Substitutions in a minibinder against the DUF3828 domain-containing protein from Devosia sp., and what each one does at the interface

The target is the DUF3828 domain-containing protein from Devosia sp.

Target sequence: MRPVITTILFSTLCLPAAAQPVTLTPQQVGQIFCIARLGNDMAPVGGLLTADLAATISAAEARNEEVRRGHPDEKPPLGDGIPWQAFPDYADQCEAGKVTFMMDEARVALDYAFTTYPDAGFTDTLSLRLVEDPLGTRVWRIDDIAYANGANLRAALASAFLD

Starting minibinder, 82 residues: GERDDEVRREYFELYRELMRYMRELAALDPSNRDERERLARIIEELFDEIVRLLRENGLDDRLDRFIRYYRRFANDFLRRRR

Co-folded model of the target and the binder:
């Protein structure tokens, strides 16, 4: 039996690429935070918080509303809302800057600036944790904000209702 | 106005100086009582100066926000008791 040389034409099977979950990097979380700050609308950030921070914020808002209802002629302890940044005046520039990783944590610089007063800029830091979402995907979430003055969001929410 | 710009410039300069001293106090070893007292006095003086500046110029909304900002820092780092 003589071997027949058969030229086999290899058809490239175009298998569908396995869908990969799309997750935000720490810097992308910071970029969204900046967009929300500059737009004065924090709704996009609500889904980017750890469950614990979200619960802490929700409890502080509820307590603030309770105080407001009891004293309607006065501003309540949180005033105009959650203290998302160190400086009380709104900056007109915000950029997600340096990212630092440590295990399941990341820190993202938020560089705020005032175009008219460039020397008055300040840097807050997002503290991120790597957590599991309901589908088991590892995702970065905001767990605290370290303010430029050395204070932080979680402490500010706790102390807002102290005498 | 020229005066309004000067007031805002002075406010931002004082605020920047205040934030620098606040950061120093927040980083200080709690056992260093003499340095904590020195920094606390400087911070309180800058707070009073900013309050005076804002009040004298009728900047009530900014003054309210600034007092709330200061109170939160003071509760964490300037507590008098315990």
């Amino acid at each position: 039996m003589r071997p027949v040389i058969t030229t086999i034409l290899f058809s490239t099977l175009c298998l569908p690429a396995a869908a990969q979950p799309v997750t935000l990097t720490p810097q992308q979380v910071g970029q969204i935070f900046c967009i929300a700050r500059l737009g004065n609308d924090m709704a996009p950030v609500g889904g980017l918080l750890t469950a614990d921070l979200a619960a802490t914020i929700s409890a502080a808002e509820a307590r603030n509303e309770e105080v407001r209802r009891g004293h309607p002629d006065e501003k309540p302890p949180l005033g105009d809302g959650i203290p998302w940044q160190a400086f009380p005046d709104y900056a007109d520039q915000c950029e997600a800057g340096k990212v630092t990783f440590m295990m399941d944590e990341a820190r993202v610089a938020l560089d705020y600036a005032f175009t008219t007063y460039p020397d008055a800029g300040f840097t807050d830091t997002l503290s991120l944790r790597l957590v599991e979402d309901p589908l088991g995907t590892r995702v970065w979430r905001i767990d605290d904000i370290a303010y430029a003055n050395g204070a932080n969001l979680r402490a500010a929410l706790a102390s807002a209702f102290l005498d | 106005g020229e005066r309004d710009d000067e007031v805002r410039r002075e406010y931002f300069e004082l605020y920047r100086e205040l934030m620098r001293y606040m950061r120093e106090l927040a980083a200080l070893d709690p056992s260093n009582r003499d340095e904590r007292e020195r920094l606390a006095r400087i911070i309180e003086e800058l707070f009073d100066e900013i309050v005076r500046l804002l009040r004298e110029n009728g900047l009530d909304d900014r003054l309210d926000r600034f007092i709330r900002y200061y109170r939160r820092f003071a509760n964490d780092f300037l507590r008098r008791r315990r």

Nothing here is measured: the structures are modelled, and the effect of every sequence change is inferred from how favorably a structure prediction model judges the interface, so whether any of these designs really binds is unknown.

The first mutant carries R62F, near the start of the binder's third helix. In the starting design, R62 lies against the target's D89 and forms a salt bridge with it. The predicted effect of the substitution is strongly negative, and the starting design remains the incumbent. The model no longer places the binder with any confidence, so there are no new contacts worth reading. A likely reason is the lost charge pair: phenylalanine is bulky and apolar, and it can't answer the negative charge of D89 as arginine does.

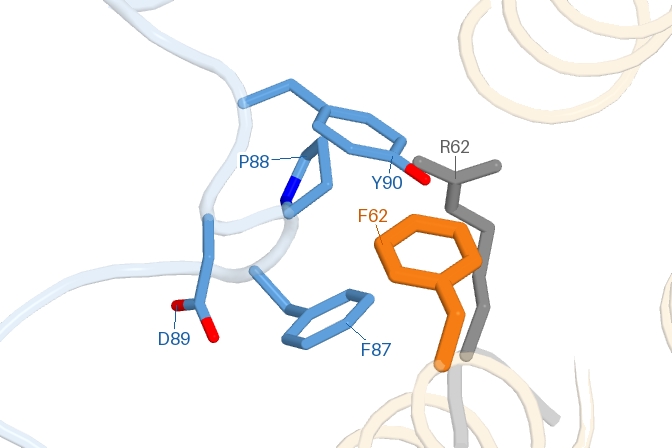
Close-up of R62F, with the old side chain in gray, the new one in orange and the target's F87, P88, D89 and Y90 in blue. Throughout, dashed lines are the polar contacts of just the one model drawn; the description keeps to bonds found in a majority of the models.

The next mutant has R65Y, one helical turn further along helix 3. The arginine it replaces does little in the starting design, only grazing the target's D80 and P88. The modelled interface deteriorates sharply, and the substitution is dropped. Once again the binder has no reliable placement, so what Y65 would touch is unknown. The slight contacts of R65 don't explain so large a loss.

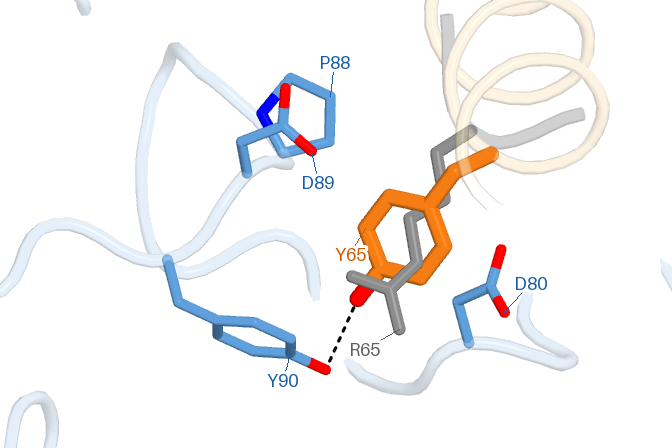
Close-up of R65Y, with the target's D80, P88, D89 and Y90 drawn.

D76V comes next, toward the far end of helix 3. D76 sits at the edge of a patch of small target residues, A151, A155, A156 and S159, and has only marginal contact with them. This mutant is a better predicted binder than the starting design and becomes the new incumbent, so V76 is carried forward. The valine's own contacts are still light, now with A155 and S159. The gain therefore probably owes less to new contact than to removing a charge: an aspartate facing mostly alanines has no partner there, while valine is apolar like its surroundings.

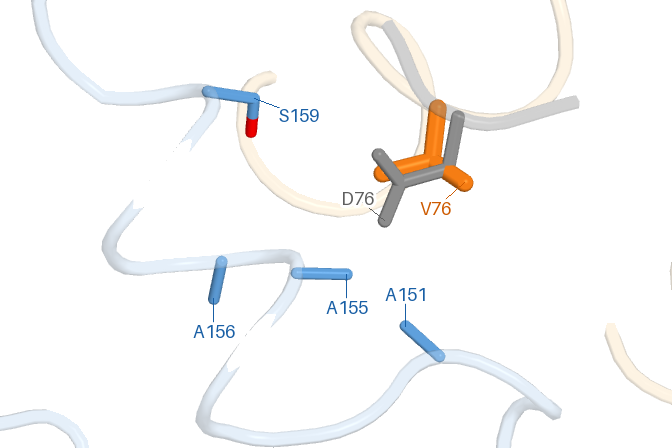
Close-up of D76V, with the target's A151, A155, A156 and S159 drawn.

The following mutant combines two substitutions, R8F in helix 1 and R65H in helix 3. In the incumbent, R8 lies against the target's Y117, and R65 now forms a salt bridge with D89. The pair is predicted to be harmless, with no real change either way, and the incumbent stays. F8 still rests on Y117. H65 gives up the salt bridge but hydrogen-bonds to D80 and sits against D80 and P88, while the binder's Y11 picks up a hydrogen bond to D89. One polar arrangement seems to replace another, though with two changes made together, neither can be judged alone.

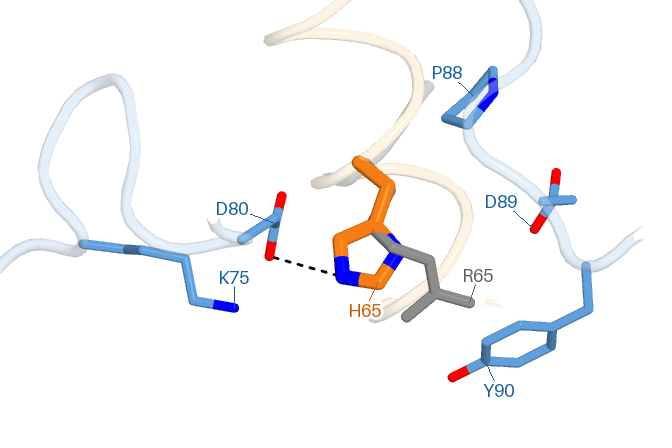
Close-up of R65H, with the target's K75, D80, P88, D89 and Y90 drawn.

Y69V is also in helix 3. Y69 rests on the target's A86 in the incumbent. The substitution is tolerated, leaving the prediction about where it was, and Y69 is kept. V69 shifts its contact to P88, and elsewhere the binder's R8 gains a hydrogen bond to Y117. Both side chains can offer an apolar surface to this part of the target, which may be why the loss of the aromatic ring costs so little.

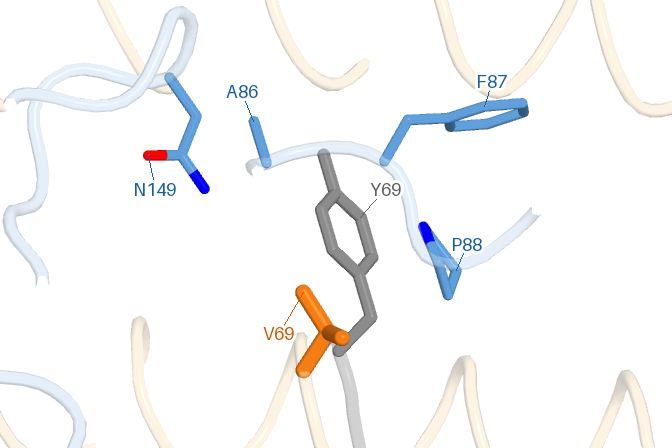
Close-up of Y69V, with the target's A86, F87, P88 and N149 drawn.

With F77V, the change falls next to V76, near the end of helix 3. F77 lies over the target's G150 and A151. The modelled interface improves, and V77 joins V76 in the incumbent. The valine keeps A151 but lets go of G150, so the residue itself touches less than before. The gains are elsewhere on the binder: R23 now meets A148, R72 meets L78 and F73 meets A86. One reading is that a smaller side chain lets the helices settle more closely against the target, but that is an inference from the wider pattern of contacts.

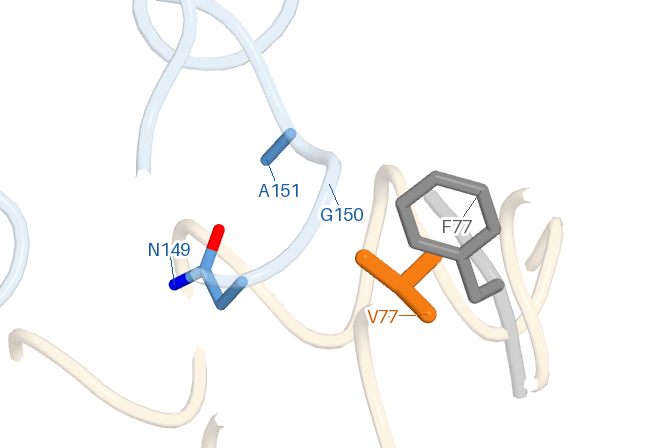
Close-up of F77V, with the target's N149, G150 and A151 drawn.

Another double mutant makes R16K in helix 1 and R72L in helix 3. R16 hydrogen-bonds to the backbone of the target's D119 and lies against D119 and A120. R72 hydrogen-bonds to the backbone of P77, forms a salt bridge with D80 and covers L78 and P83. Together the two are predicted to be advantageous, and both are carried forward in a new incumbent. K16 now reaches the backbone of both D119 and G121 while still touching A120. L72 gives up its polar links but covers L78, P83 and A160. Some contacts disappear elsewhere, including the hydrogen bond from N75 to the backbone of S159. Leucine plausibly suits the apolar L78, P83 and A160 better than arginine does, but the gain belongs to the pair, and nothing here separates the two.

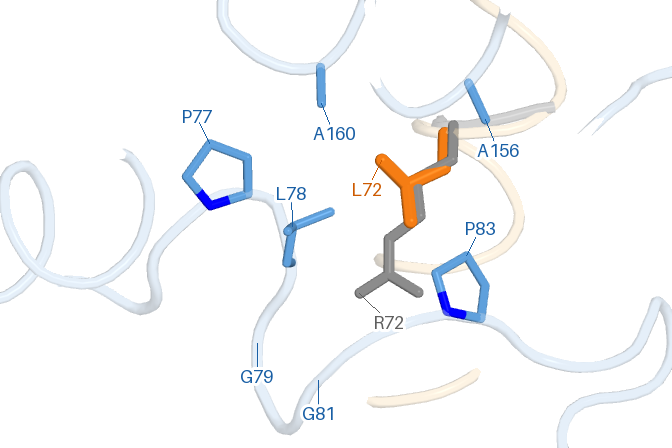
Close-up of R72L, with the target's P77, L78, G79, G81, P83, A156 and A160 drawn.

The next pair is L18A in helix 1 and R36G in helix 2. Neither L18 nor R36 has a lasting contact with the target. The mutant is a poorer predicted binder, by a plain margin, and the incumbent is unchanged. The new residues don't touch the target either, and the one gain, the binder's Y69 meeting F87, doesn't offset the loss. The interface contacts can't account for this result. Harm to the binder's own fold is a fair guess, since alanine is much smaller than leucine and glycine makes a helix more flexible, but which substitution matters more is unresolved.

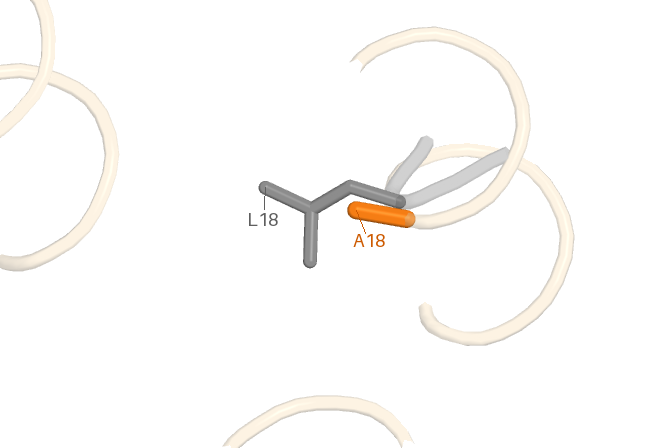
Close-up of L18A, where no target residue is close enough to be drawn.

R23A returns to helix 1. R23 lies against the target's N149, and the two residues also share a hydrogen bond between their backbones. The substitution is predicted to be neutral, and R23 stays. A23 keeps both the packing against N149 and the backbone hydrogen bond. That bond doesn't depend on the side chain, which probably explains why cutting arginine back to alanine makes so little difference.

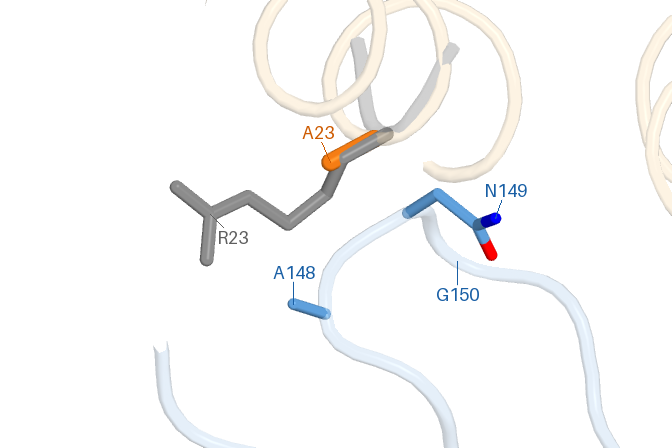
Close-up of R23A, with the target's A148, N149 and G150 drawn.

In the R9Y mutant, the change is near the start of helix 1, where R9 rests on the target's Y117. The predicted effect is neither positive nor negative, so the incumbent holds. Y9 stays on Y117, as an aromatic side chain plausibly can. Nearby, the binder's K16 now touches D119 but loses its hydrogen bond to the backbone of G121, and the binder's E13 comes close to D119, a negative charge near a negative charge. These small shifts come with no clear net change.

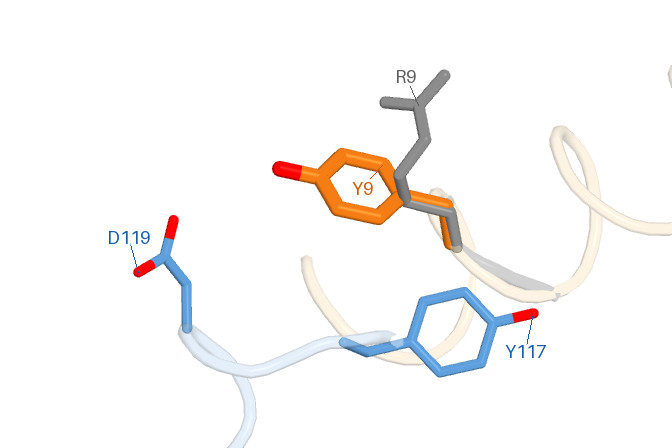
Close-up of R9Y, with the target's Y117 and D119 drawn.

D5E and R8L are made together, both in the first turns of helix 1. D5 only grazes the target's Y117, while R8 lies against it. The double mutant is predicted to be tolerated, with no meaningful difference from the incumbent, which is retained. E5 still only brushes Y117, and L8 still covers it. Elsewhere the binder's R62 touches D89 and its Y69 touches F87. The ring of Y117 can be covered by an apolar side chain as well as by an arginine, which may be why the exchange at position 8 has no visible cost.

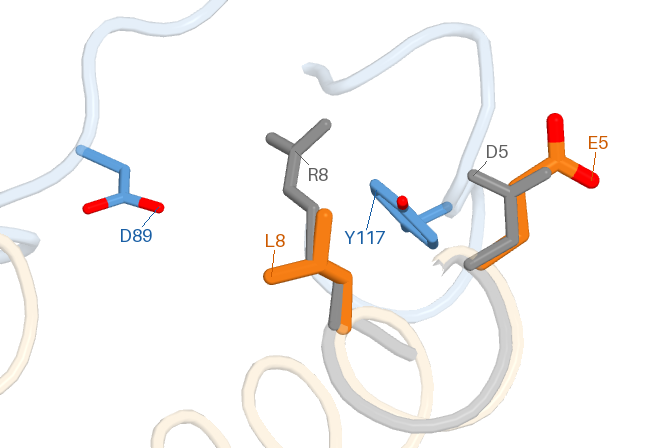
Close-up of D5E and R8L, with the target's D89 and Y117 drawn.

R8I tests position 8 by itself. The incumbent's R8 lies against Y117, as before. The modelled interface neither improves nor deteriorates noticeably, and R8 remains. I8 also rests on Y117. Around it, the binder's D5 gains a hydrogen bond to Y117 and Y69 meets F87, while Y11 loses its contact with F87. Isoleucine seems able to provide the same kind of cover as arginine here, with the neighboring changes roughly cancelling out.

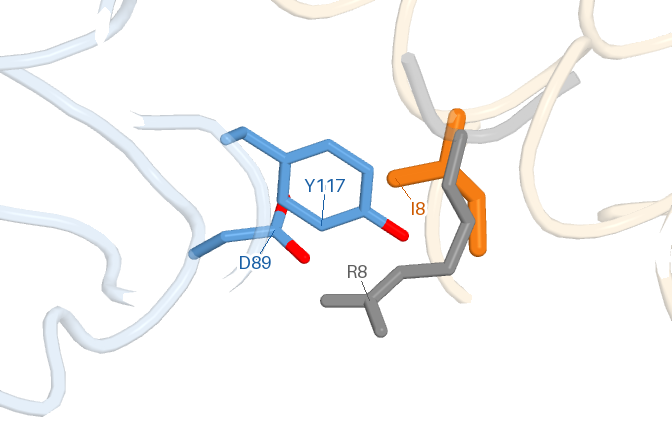
Close-up of R8I, with the target's D89 and Y117 drawn.

R20G is in the middle of helix 1, at a position with no lasting contact with the target. The substitution is predicted to be harmless, and the incumbent stays as it is. G20 makes no contact either. With no interface role to lose, little change is unsurprising, although glycine inside a helix can still cost stability, and the interface contacts say nothing about that.

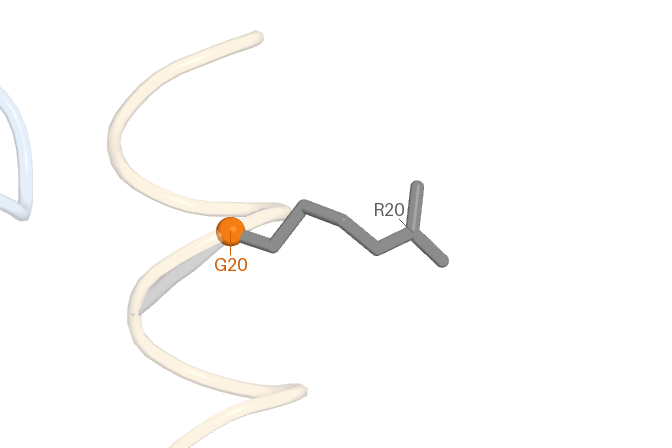
Close-up of R20G, where no target residue is close enough to be drawn.

D5E is now made on its own. D5 has only a slight contact with the target's Y117. The prediction barely moves, and D5 is kept. This time the contacts do change: E5 hydrogen-bonds to Y117 and lies against it, perhaps because glutamate is longer by one carbon. That extra contact brings no predicted benefit, a reminder that more contacts don't always make a better predicted interface.

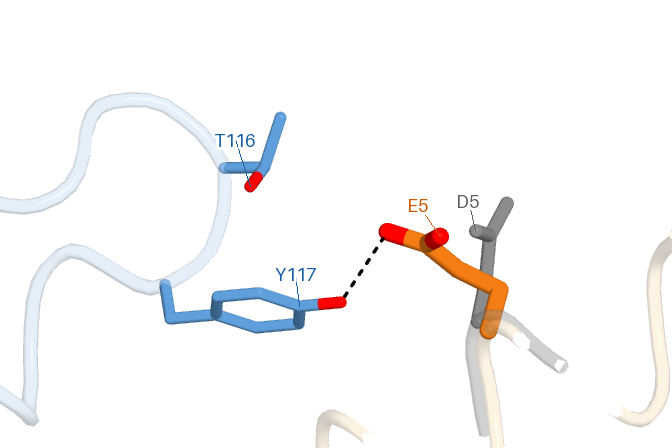
Close-up of D5E, with the target's T116 and Y117 drawn.

R9A is a second look at position 9, where the arginine rests on Y117. It is tolerated, with the predicted effect close to nil, and R9 is retained. Even the small A9 stays in contact with Y117. Since tyrosine and alanine both leave the prediction about level, this position appears to demand little of its side chain.

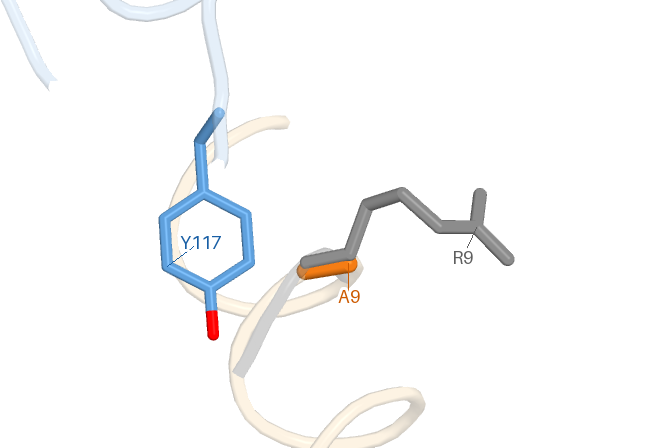
Close-up of R9A, with the target's Y117 drawn.

A26S is near the end of helix 1, where A26 sits against the target's G150. The mutant is predicted to bind about as well as the incumbent, and A26 is kept. S26 makes the same contact with G150. Serine is only slightly larger than alanine, so it probably fits the same space, and its hydroxyl group finds no recorded partner on the target.

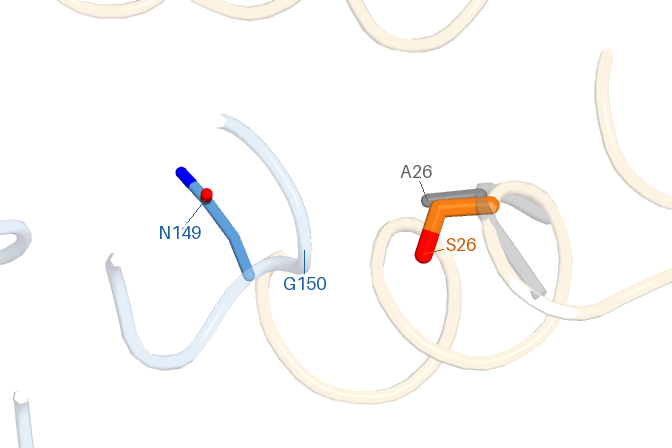
Close-up of A26S, with the target's N149 and G150 drawn.

The best design overall is therefore the mutant carrying D76V, F77V, R16K and R72L. Its modelled interface is confident, and it is a far better predicted binder than the starting design.

Best design: GERDDEVRREYFELYKELMRYMRELAALDPSNRDERERLARIIEELFDEIVRLLRENGLDDRLDRFIRYYRLFANVVLRRRR

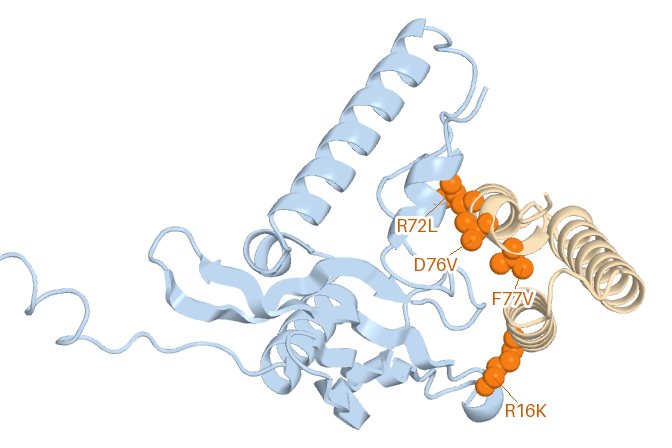
The whole final complex, with the target in pale blue, the binder in pale orange and the side chains that differ from the start shown as orange spheres.

What this target wants, as far as the predictions go, is a binder that lays two helices across it, helix 1 and helix 3. The clearest lesson is at the end of helix 3. Facing the target's A151, A155 and A156, the predictions favor modest apolar side chains: valine helps at 76, where it replaces a charge, and at 77, where it replaces a larger ring. Leucine at 72, over L78, P83 and A160, fits the same pattern, and lysine at 16 can reach the backbone of D119 and G121, but those two were only tested together, so their shares of the gain are unknown.

At the start of helix 3, the predictions favor keeping arginine at 62, opposite the negative D89, and avoiding phenylalanine there. Position 65 calls for care: tyrosine is predicted to be very damaging in the starting design, while histidine is tolerated in a later one alongside R8F. Position 69 accepts valine in place of tyrosine.

Helix 1 is more forgiving where it has been tested. Over Y117, position 8 accepts phenylalanine, leucine or isoleucine, though only isoleucine was tried alone, and position 9 accepts tyrosine or alanine. Glutamate at 5, alanine at 23 and serine at 26 also change little. The binder's Y11, F12, Y15, M19 and M22 in helix 1, and F73 in helix 3, supply much of the remaining apolar and aromatic contact, with F87, P88, F122 and N149 among the residues they meet. None of them was varied, so keeping them is the cautious choice rather than a tested rule.

Finally, residues that don't touch the target can still matter. Trimming L18 and R36 together is predicted to be harmful, while R20G is not, so the predictions favor leaving the binder's own packing alone unless a change there is tested separately.